The target is the catalytic domain-containing protein of a pyruvate/ketoisovalerate oxidoreductase from Methanopyri, and the sequence used may cover only one domain of it. The binder is a nanobody of 116 residues. Both chains are numbered sequentially along the sequences shown, so the nanobody numbers follow no antibody scheme.

Target sequence: MIIAIVGGRGDGFTRVLRGLRCVLEEAGHDVGVLAMPQSTGGVGRKRPDSYSWDADVVIATTDRCSACDVALILSKHGSCVNAPEAVFDSDNPTFSGFEPPERWVPVPCRRVASEARAPVVPGLVLLGALCALKDLCSPDDIEKGLVEAEGPVGAVSARAALAGWEYVRGRI

Starting design: EVQLQASGGGLVQAGGSLRLSCAASRSISSMTSIGWYRQAPGKQRELVASIIGSSFILYPDSVKGRFAISRDNAENTVYLQMNSLKPEDTAVYYCNTYMGRREWFWGQGTQVTVSS

Predicted starting complex, target first:
């Protein structure tokens, strides 16, 4: 399965990526991360071909998501959103007036996080929403995985993700 | 297969209280989530209270501080204590469980009517 994380600077992309990897590993997935540089700086350095394509879940960034199974969309800044399914932050102003494809699930991340008393990065709500949409993990995996990713602060992040998980579960 | 039996609805005056019960045909300790939803005429079904995983409880702002969800694993029963009831709380209340793997079950609804 290829999961695309789509967003721009300031969307909390790195925190969401780390959290999602830890949650999926807690759930027992063999997780590969395919991150692409957003800026090239003009001088590319060849890396060894150490990408893990034999993983059962691959998390890809914007530049490599021309074909993905599902997207986690933090803001409508990304251009490569050809995903059959997605979760997106409908409270993000970049989606104002947006008509989503039928299988894209709008998640009001600010409202959901506030109700969970977890006013953290909206992408953590989407992390839980994605896990419910694709049946990727249990609530226990979310709690353990976010504590692994963030230490004790991860308990607040887990509340946001669990609320996102319940939001999608209650609507599918 | 899980069967859920909701009861305890009725007519109550504003400011009053009701306690809803949902009896499950199987152990509720194995459920990944269990909770209460409501639907008023002409409105979408909405979450009222949920127990997620082992101990996380979620309320929407509309009921927070007025409603309390609890469970009795020995009796396989989930409760919703509803206090300070408002006419806006008038709806059919449903209990629901999620077993994981897209297996979810709905109880038959119980009517709650709050008169002004």
């Amino acid at each position: 399965m290829i999961i695309a994380i789509v967003g721009g600077r300031g969307d909390g992309f790195t925190r969401v990526l780390r959290g999602l990897r830890c949650v999926l590993e807690e759930a027992g997935h063999d997780v590969g991360v395919l991150a692409m540089p957003q800026s090239t700086g003009g001088v590319g350095r060849k890396r060894p071909d150490s990408y893990s394509w034999d993983a059962d879940v691959v998390i890809a960034t914007t530049d490599r998501c021309s074909a993905c199974d599902v997207a986690l969309i933090l803001s409508k800044h990304g251009s490569c959103v050809n995903a059959p399914e997605a979760v997106f932050d409908s409270d993000n102003p970049t989606f104002s007036g947006f008509e989503p494809p039928e299988r894209w699930v709008p998640v009001p991340c600010r409202r959901v996080a506030s109700e969970a008393r977890a006013p953290v990065v909206p992408g953590l709500v989407l992390l839980g929403a994605l896990c419910a949409l694709k049946d990727l993990c249990s609530p226990d995996d979310i709690e353990k995985g976010l504590v692994e990713a963030e230490g004790p602060v991860g308990a607040v992040s887990a509340r946001a993700a669990l609320a996102g998980w319940e939001y999608v579960r209650g609507r599918i | 297969e899980v069967q859920l039996q909701a009861s305890g609805g009725g007519l109550v005056q504003a400011g009053g209280s009701l306690r809803l019960s949902c009896a499950a045909s199987r152990s509720i300790s194995s459920m990944t989530s269990i909770g209460w939803y409501r639907q008023a005429p002409g409105k979408q079904r909405e979450l009222v209270a949920s127990i997620i995983g082992s101990s996380f409880i979620l309320y929407p702002d509309s009921v927070k501080g007025r409603f309390a969800i609890s469970r009795d694993n020995a009796e396989n029963t989930v409760y919703l204590q509803m206090n300070s009831l408002k006419p806006e709380d008038t709806a059919v209340y449903y209990c629901n469980t999620y077993m994981g793997r897209r297996e979810w079950f709905w109880g038959q609804g119980t009517q709650v009517t709050v008169s002004s």

Every structure and every outcome described here was computed by a model, and nothing has been tested at the bench.

In its modelled pose, the starting design sat on a surface built from target helices and a neighboring loop. The helices supplied Glu115, Ala116, Pro139, Arg159, Leu162, Ala163, Trp165, Glu166 and Arg169; the loop supplied Asp135 to Ser138. From CDR1, the binder's Thr32 packed against target Pro139 and Ser33 hydrogen-bonded to Arg169. From CDR2, Ser50 lay against Glu166, Ile52 reached Pro139, Leu162, Trp165 and Glu166, Phe56 covered Arg159 and Leu162, and Leu58 met Ala116, Ala163 and Glu166. From CDR3, Asn96 hydrogen-bonded to Arg169, Tyr98 packed on Trp165 and Arg169, Arg102 hydrogen-bonded to the backbone of Leu133, and Trp104 rested on Ile172. The framework also took part: Tyr37 hydrogen-bonded to Glu166 and Arg169, and Lys64 to the backbone of Glu115. Asp61 made a backbone hydrogen bond to Glu115, although the two acidic side chains lay close together.

The first mutant carried p.Ser33Trp/p.Ser50Leu, in CDR1 and CDR2. Its predicted binding was far weaker than that of the starting design, which stayed the best design so far. Ser33 had hydrogen-bonded to target Arg169 and Ser50 had packed on Glu166, but the model could not settle on a reliable placement for the mutant. Both new side chains are much larger than serine, so crowding is a plausible reason, though the pair cannot be separated.

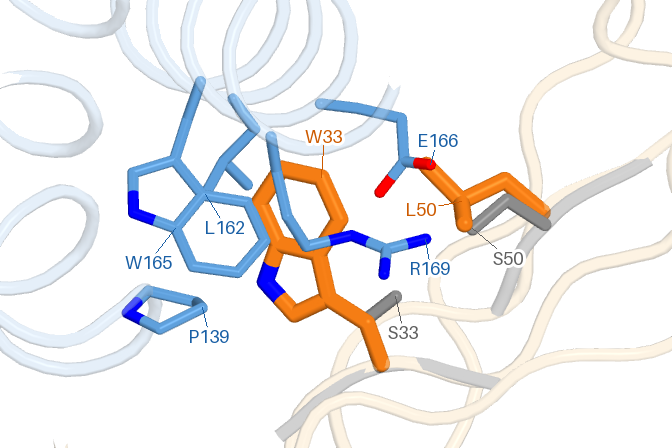
Close-up of p.Ser33Trp/p.Ser50Leu laid onto the earlier design's pose, with the old side chains in gray, the new ones in orange and target residues Pro139, Leu162, Trp165, Glu166 and Arg169 in blue. Only one of the repeated predictions is pictured each time, with dashes for its possible hydrogen bonds; the text follows the consensus of the predictions, so the two can differ.

The next mutant had the single substitution p.Ser50Arg in CDR2. Predicted affinity was far lower than for the best design so far, and Ser50 was kept. The serine had lain against target Glu166, where a positive charge might look attractive. No dependable pose emerged, however, and the bulk of arginine may have outweighed any benefit from opposite charges.

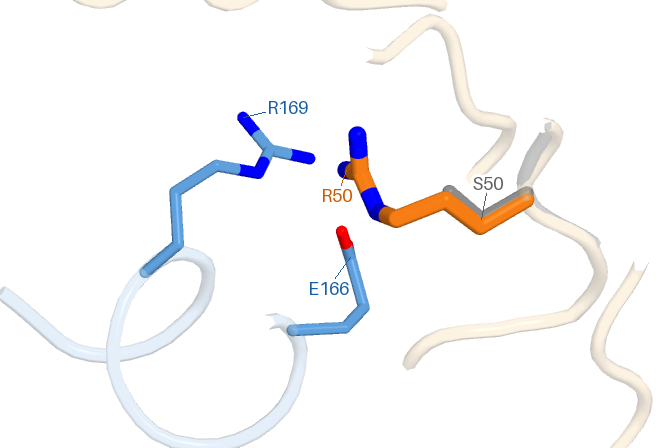
Close-up of p.Ser50Arg laid onto the earlier design's pose, with target residues Glu166 and Arg169.

Then came p.Ser33Tyr in CDR1. Predicted binding was again far weaker, and the substitution was dropped. Tyrosine keeps a hydroxyl group, as serine does, yet the model lost confidence in how the mutant docked beside Arg169. The added size of the ring is the likelier problem.

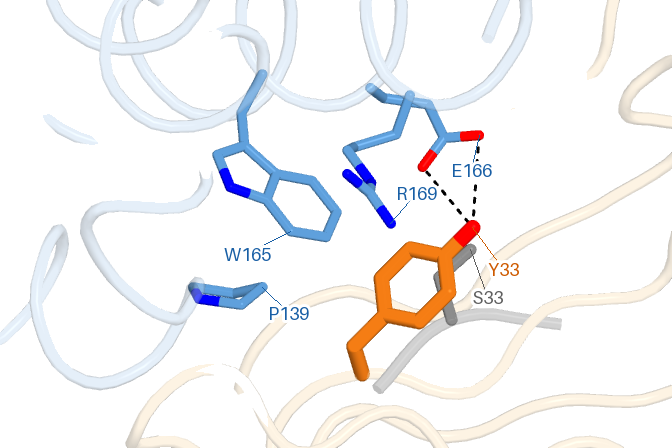
Close-up of p.Ser33Tyr, with target residues Pro139, Trp165, Glu166 and Arg169.

In CDR2, p.Phe56Trp was tried alone. The mutant had a far lower predicted affinity than the best design so far, which remained unchanged. Phe56 had packed on target Arg159 and Leu162; with tryptophan there, the predicted complex was too uncertain to read. Both side chains are aromatic, so the larger size of tryptophan is the probable difficulty.

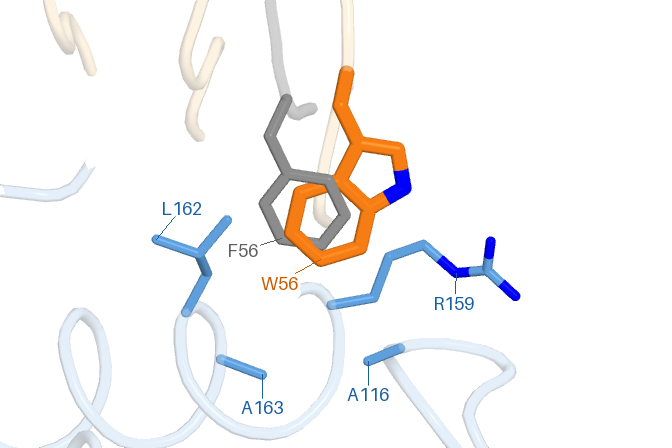
Close-up of p.Phe56Trp, with target residues Ala116, Arg159, Leu162 and Ala163.

The mutant p.Ser33Ala/p.Arg101Gly joined a CDR1 change to one in CDR3. Its predicted binding was weaker, a plain loss rather than a drastic one, and neither substitution was carried forward. Ala33 packed on target Trp165 but gave up serine's hydrogen bond to Arg169, since alanine has no polar side chain to make one. Arg101 had only grazed Asp135, and Gly101 made no lasting contact. Leu58 also lost its packing on Ala163, and Asp61 its backbone hydrogen bond to Glu115. The blame cannot be divided between the two substitutions.

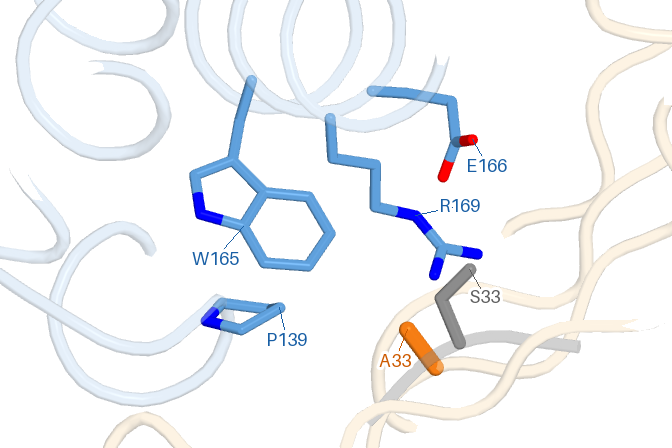
Close-up of p.Ser33Ala, with target residues Pro139, Trp165, Glu166 and Arg169.

Next, p.Ile52Asn/p.Phe56Trp altered two CDR2 positions. Predicted affinity fell far below that of the best design so far, so both original residues stayed. Ile52 had touched target Pro139, Leu162, Trp165 and Glu166, and Phe56 had covered Arg159 and Leu162. The mutant's own docking was unclear. Asparagine is a poor match for the greasy part of this patch, but p.Phe56Trp had already failed alone, so the share due to Asn52 is unknown.

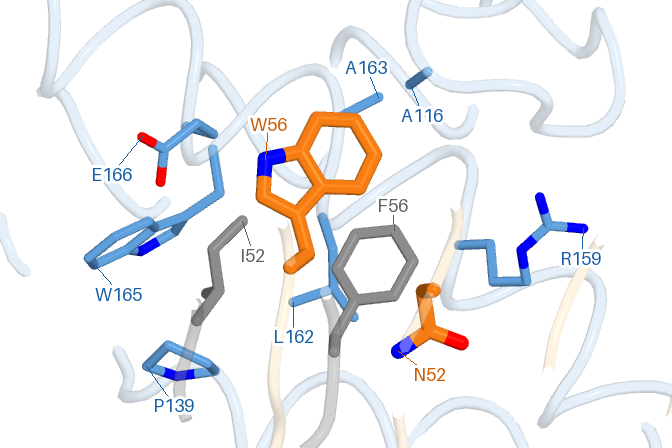
Close-up of p.Ile52Asn/p.Phe56Trp, with target residues Ala116, Pro139, Arg159, Leu162, Ala163, Trp165 and Glu166.

At the CDR3 position 98, p.Tyr98Leu was tested by itself. Predicted binding was far weaker, and Tyr98 was retained. The tyrosine had packed on target Trp165 and Arg169. Leucine is greasy but has neither a ring nor a hydroxyl group, which probably left it a poor substitute; the model offered no trustworthy pose to show more.

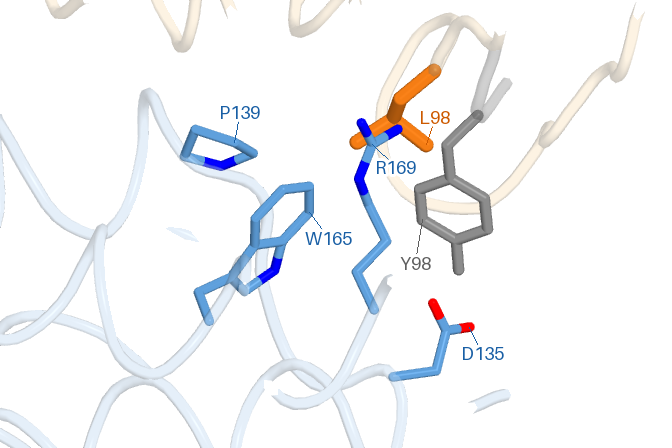
Close-up of p.Tyr98Leu, with target residues Asp135, Pro139, Trp165 and Arg169.

The CDR2 mutant p.Ser50Arg/p.Ser54Asn/p.Phe56Asp followed. It had a far lower predicted affinity, and none of its substitutions was adopted. Ser50 had met target Glu166 and Phe56 had covered Arg159 and Leu162, while Ser54 had made no steady contact. Asp56 would bring a charge opposite to that of Arg159 but would sacrifice the greasy surface facing Leu162. Because p.Ser50Arg was already harmful alone, and the new pose was unreliable, the other effects stay hidden.

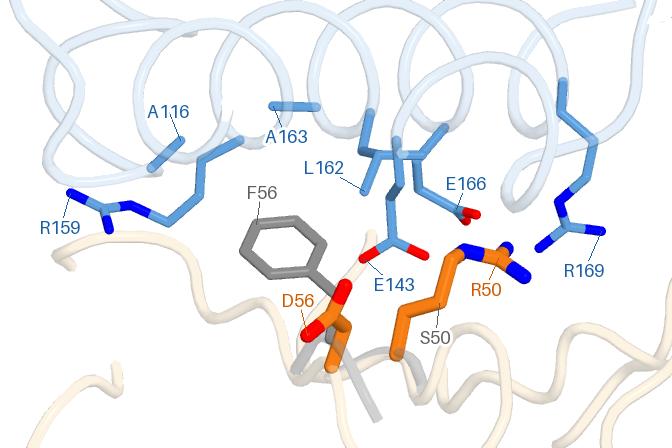
Close-up of p.Ser50Arg/p.Phe56Asp laid onto the earlier design's pose, with target residues Ala116, Glu143, Arg159, Leu162, Ala163, Glu166 and Arg169.

With p.Ile52Leu/p.Gly53Gln/p.Tyr98Val, CDR2 and CDR3 changed together. The mutant was predicted to bind far more weakly than the best design so far, which was left as it was. Ile52 had sat among Pro139, Leu162, Trp165 and Glu166 of the target, Gly53 had brushed Pro139, and Tyr98 had packed on Trp165 and Arg169. Valine, like leucine before it, removes the aromatic ring at position 98. That may have contributed, but with no firm pose the substitutions could not be told apart.

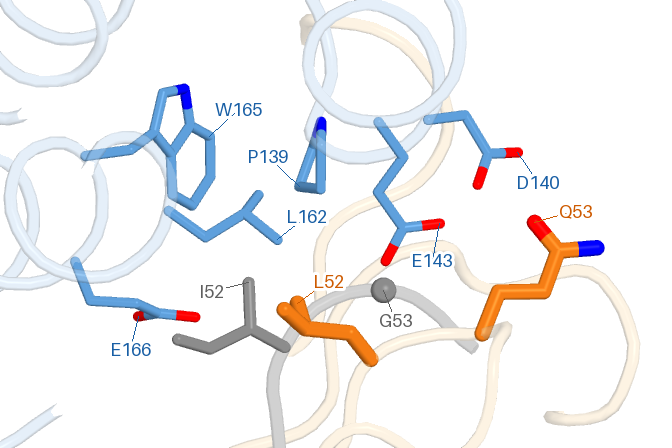
Close-up of p.Ile52Leu/p.Gly53Gln, with target residues Pro139, Asp140, Glu143, Leu162, Trp165 and Glu166.

The mutant p.Ser50Asn/p.Phe56Tyr made milder changes in CDR2. Even so, predicted affinity was far lower, and the design was not updated. Ser50 had packed on target Glu166, and Phe56 on Arg159 and Leu162. Each new side chain is somewhat larger and more polar than the one it replaced, which may suit these sites badly. The docking was too doubtful to say which substitution mattered more.

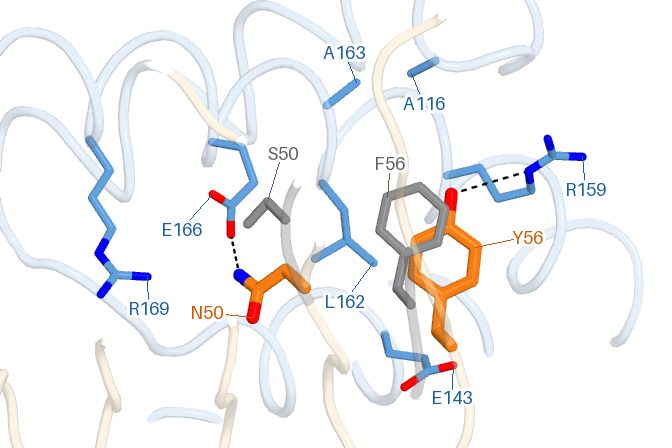
Close-up of p.Ser50Asn/p.Phe56Tyr, with target residues Ala116, Glu143, Arg159, Leu162, Ala163, Glu166 and Arg169.

In CDR3, p.Arg101Pro/p.Glu103Gln came next. Predicted binding was stronger, and this mutant became the best design so far. The changed residues themselves explained little: position 101 still only skimmed target Asp135, and position 103 still made no steady contact. Nearby, Tyr98 gained a hydrogen bond to the backbone of Cys137, and the backbone of Arg102 gained one to Asp135. Proline may have favored a helpful loop shape, but the two substitutions were never tried apart.

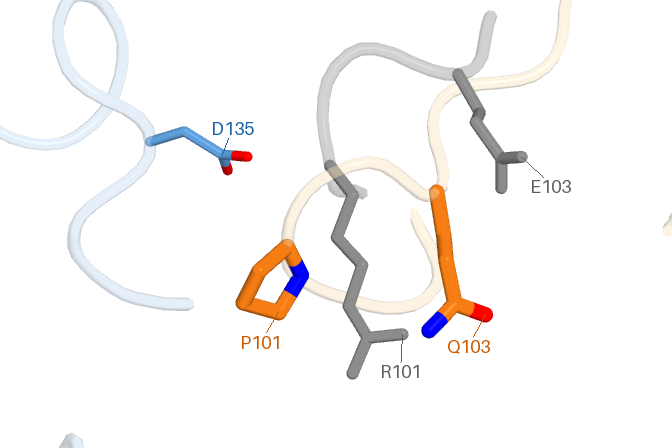
Close-up of p.Arg101Pro/p.Glu103Gln, with target residue Asp135.

The single substitution p.Asn96Glu then placed an acid in CDR3. Predicted affinity was far lower, and Asn96 stayed. The asparagine had hydrogen-bonded to target Arg169, a partner that glutamate's negative charge might have been expected to suit. The contacts do not explain the failure, since the model gave no pose worth interpreting.

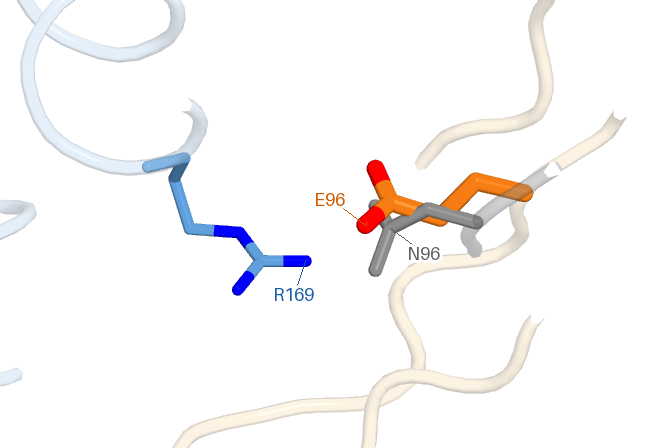
Close-up of p.Asn96Glu, with target residue Arg169.

Another mutant combined p.Ser33Leu in CDR1 with p.Phe56Tyr in CDR2. It was predicted to bind far more weakly than the best design so far, and both substitutions were discarded. In that design, Ser33 packed on target Trp165 and hydrogen-bonded to Glu166, while Phe56 packed on Ala116, Arg159 and Leu162. Leucine is bulkier than serine and cannot make its hydrogen bond. That probably hurt, although Tyr56 may have added to the damage and the pose was unresolved.

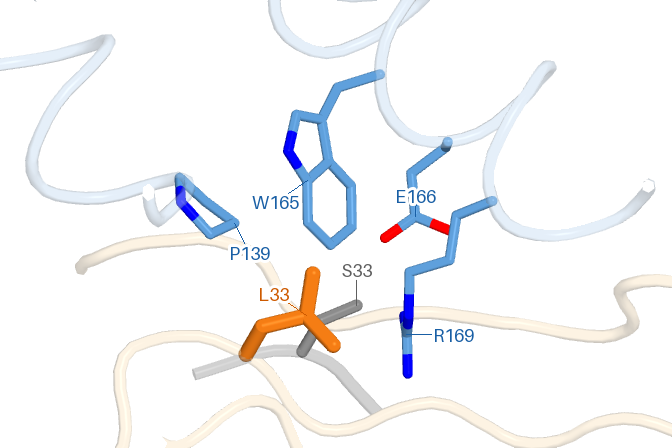
Close-up of p.Ser33Leu, with target residues Pro139, Trp165, Glu166 and Arg169.

With p.Thr32Ile/p.Phe56Leu, CDR1 and CDR2 were again changed together. The result was a far lower predicted affinity, and the best design so far stood. Thr32 had by then only skimmed target Pro139, whereas Phe56 was packed on Ala116, Arg159 and Leu162. Leu56 stays greasy but loses the aromatic ring, a likely cost, though Ile32 could share the blame. The model found no convincing arrangement.

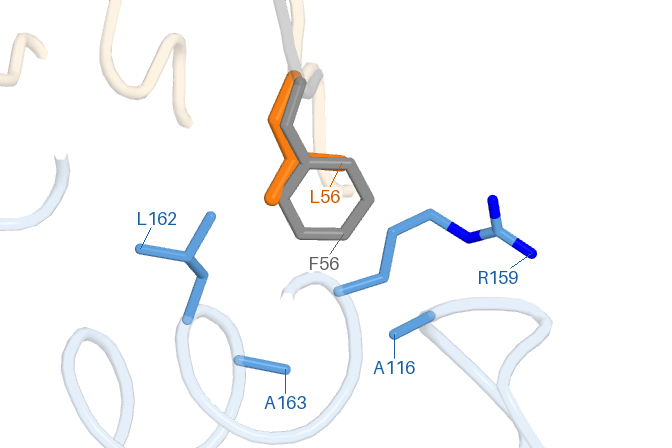
Close-up of p.Phe56Leu, with target residues Ala116, Arg159, Leu162 and Ala163.

The mutant p.Thr32Ser/p.Gly100Arg/p.Arg102Gly spanned CDR1 and CDR3. Predicted binding was stronger, and all its substitutions were carried forward into the new best design so far. Ser32 packed on target Pro139 and hydrogen-bonded to both the side chain and the backbone of Asp140. Arg100 made no steady contact, and Gly102 kept the backbone hydrogen bond to Asp135. Elsewhere, the backbone of Ser54 gained a hydrogen bond to Glu143, Tyr98 gained one to Asp135, and Pro101 now packed on Asp135; Leu58 lost its packing on Ala163. The new polar contacts probably helped, but no single substitution can claim the gain.

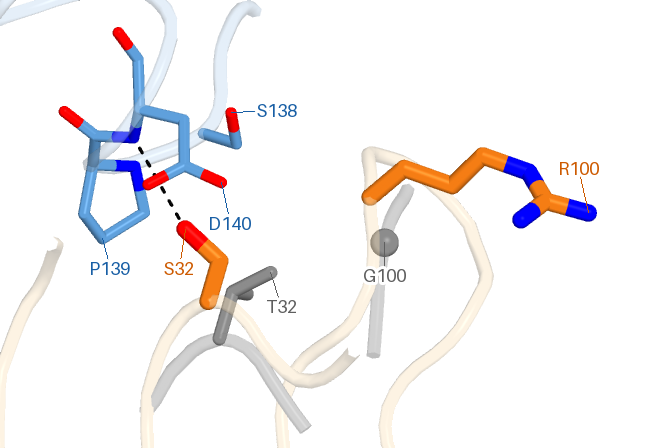
Close-up of p.Thr32Ser/p.Gly100Arg, with target residues Ser138, Pro139 and Asp140.

At the newly introduced glycine, p.Gly102Asn was tried alone. Predicted affinity dropped far below that of the best design so far, and Gly102 was kept. Asn102 packed on target Asp135 but lost the glycine's backbone hydrogen bond to it. Ser32 also lost its bond to the backbone of Asp140, and Ser54 its hydrogen bonds to Glu143. New packing by Leu58 on Ala163, Arg100 on Ser138 and Trp104 on Trp165 did not make up for this. A side chain at 102 was probably too bulky for the loop to keep its place.

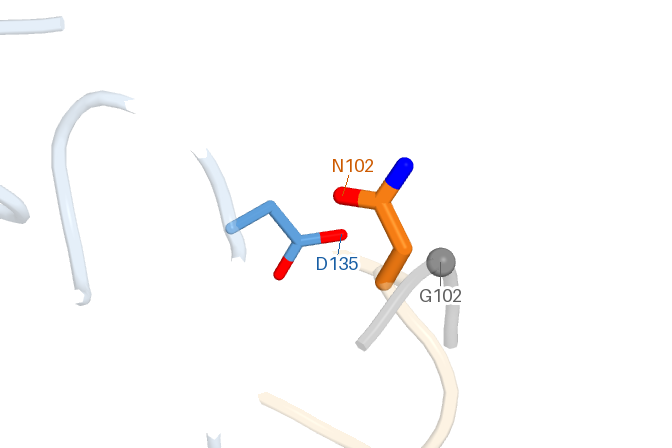
Close-up of p.Gly102Asn, with target residue Asp135.

The substitution p.Asn96Leu returned to the CDR3 residue facing Arg169. Predicted binding was weaker, though not drastically so, and asparagine was kept. Leu96 packed on target Arg169 but could not replace the hydrogen bond, having no polar group in its side chain. Ser32 also lost its hydrogen bond to the backbone of Asp140, and Trp104 its packing on Asp135.

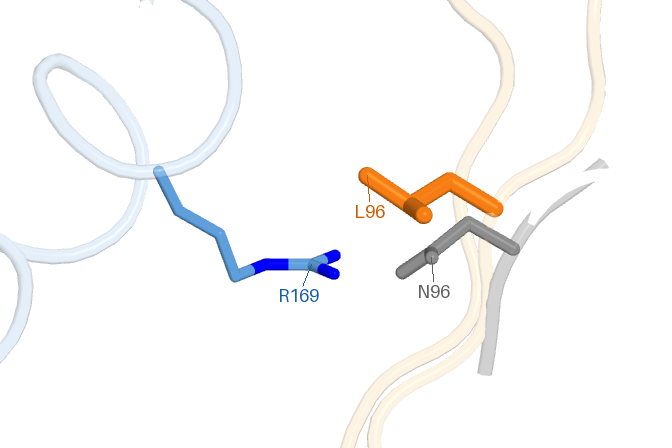
Close-up of p.Asn96Leu, with target residue Arg169.

Finally in CDR3, p.Trp104Asp exchanged a large aromatic side chain for a small acidic one. Predicted affinity was higher, and the mutant became the best design so far. Trp104 had packed on target Asp135; Asp104 instead formed a salt bridge with Arg169, and Pro101 gained packing on Leu136. Since this was the only substitution, the gain belongs to it, most likely through the pairing of opposite charges.

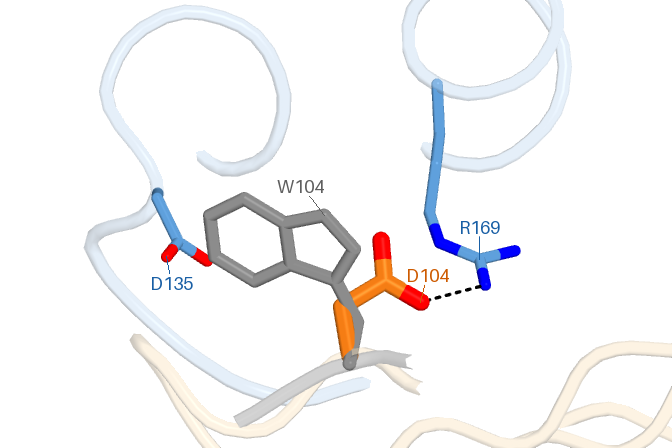
Close-up of p.Trp104Asp, with target residues Asp135 and Arg169.

That mutant was the overall best, with predicted binding far stronger than that of the starting design. It combined p.Thr32Ser/p.Gly100Arg/p.Arg101Pro/p.Arg102Gly/p.Glu103Gln/p.Trp104Asp.

Final design: EVQLQASGGGLVQAGGSLRLSCAASRSISSMSSIGWYRQAPGKQRELVASIIGSSFILYPDSVKGRFAISRDNAENTVYLQMNSLKPEDTAVYYCNTYMRPGQDFWGQGTQVTVSS

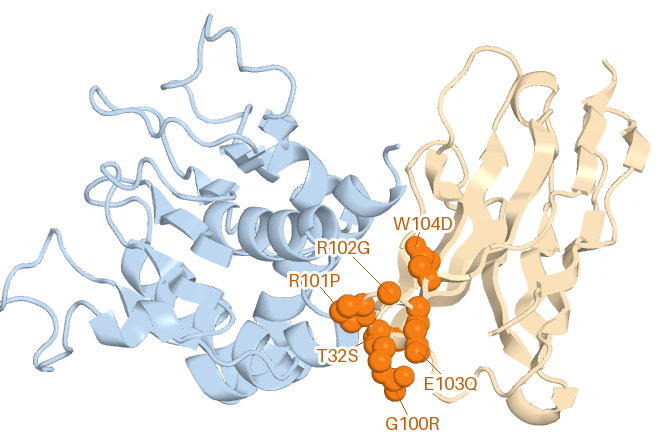
The whole final complex, with the target in pale blue, the binder in pale orange and the side chains that differ from the start shown as orange spheres.

For this target, the predictions favored a binder that meets Arg169 with a neutral polar side chain at 96 and an acid at 104. The acid was not interchangeable between them, since glutamate at 96 fared very badly. Tyr98 should stay: it packs on Trp165 and Arg169 and hydrogen-bonds to Asp135 and the backbone of Cys137, and neither leucine nor, in a combination, valine replaced it. Phe56 is best left as phenylalanine against Arg159 and Leu162. Tryptophan failed there alone, while tyrosine, leucine and aspartate failed only in company. Ile52 fills the neighboring greasy patch, though its replacements were never isolated.

Positions 33 and 50 appear to want serine. Larger residues did badly at both, and alanine at 33 came with a smaller loss, alongside another change. Serine at 32, facing Pro139 and Asp140, and proline at 101, beside Asp135 to Cys137, both arrived in successful combinations, so their separate worth is uncertain. Glycine at 102 is better supported, because asparagine there was strongly disfavored. Among the framework contacts, Tyr37 and Lys64 look worth keeping, while Asp61 still sits close to the like-charged Glu115, an untested spot. Above all, the predictions advise against adding bulk at 33, 50 or 102, and against trading away the aromatic rings at 56 and 98.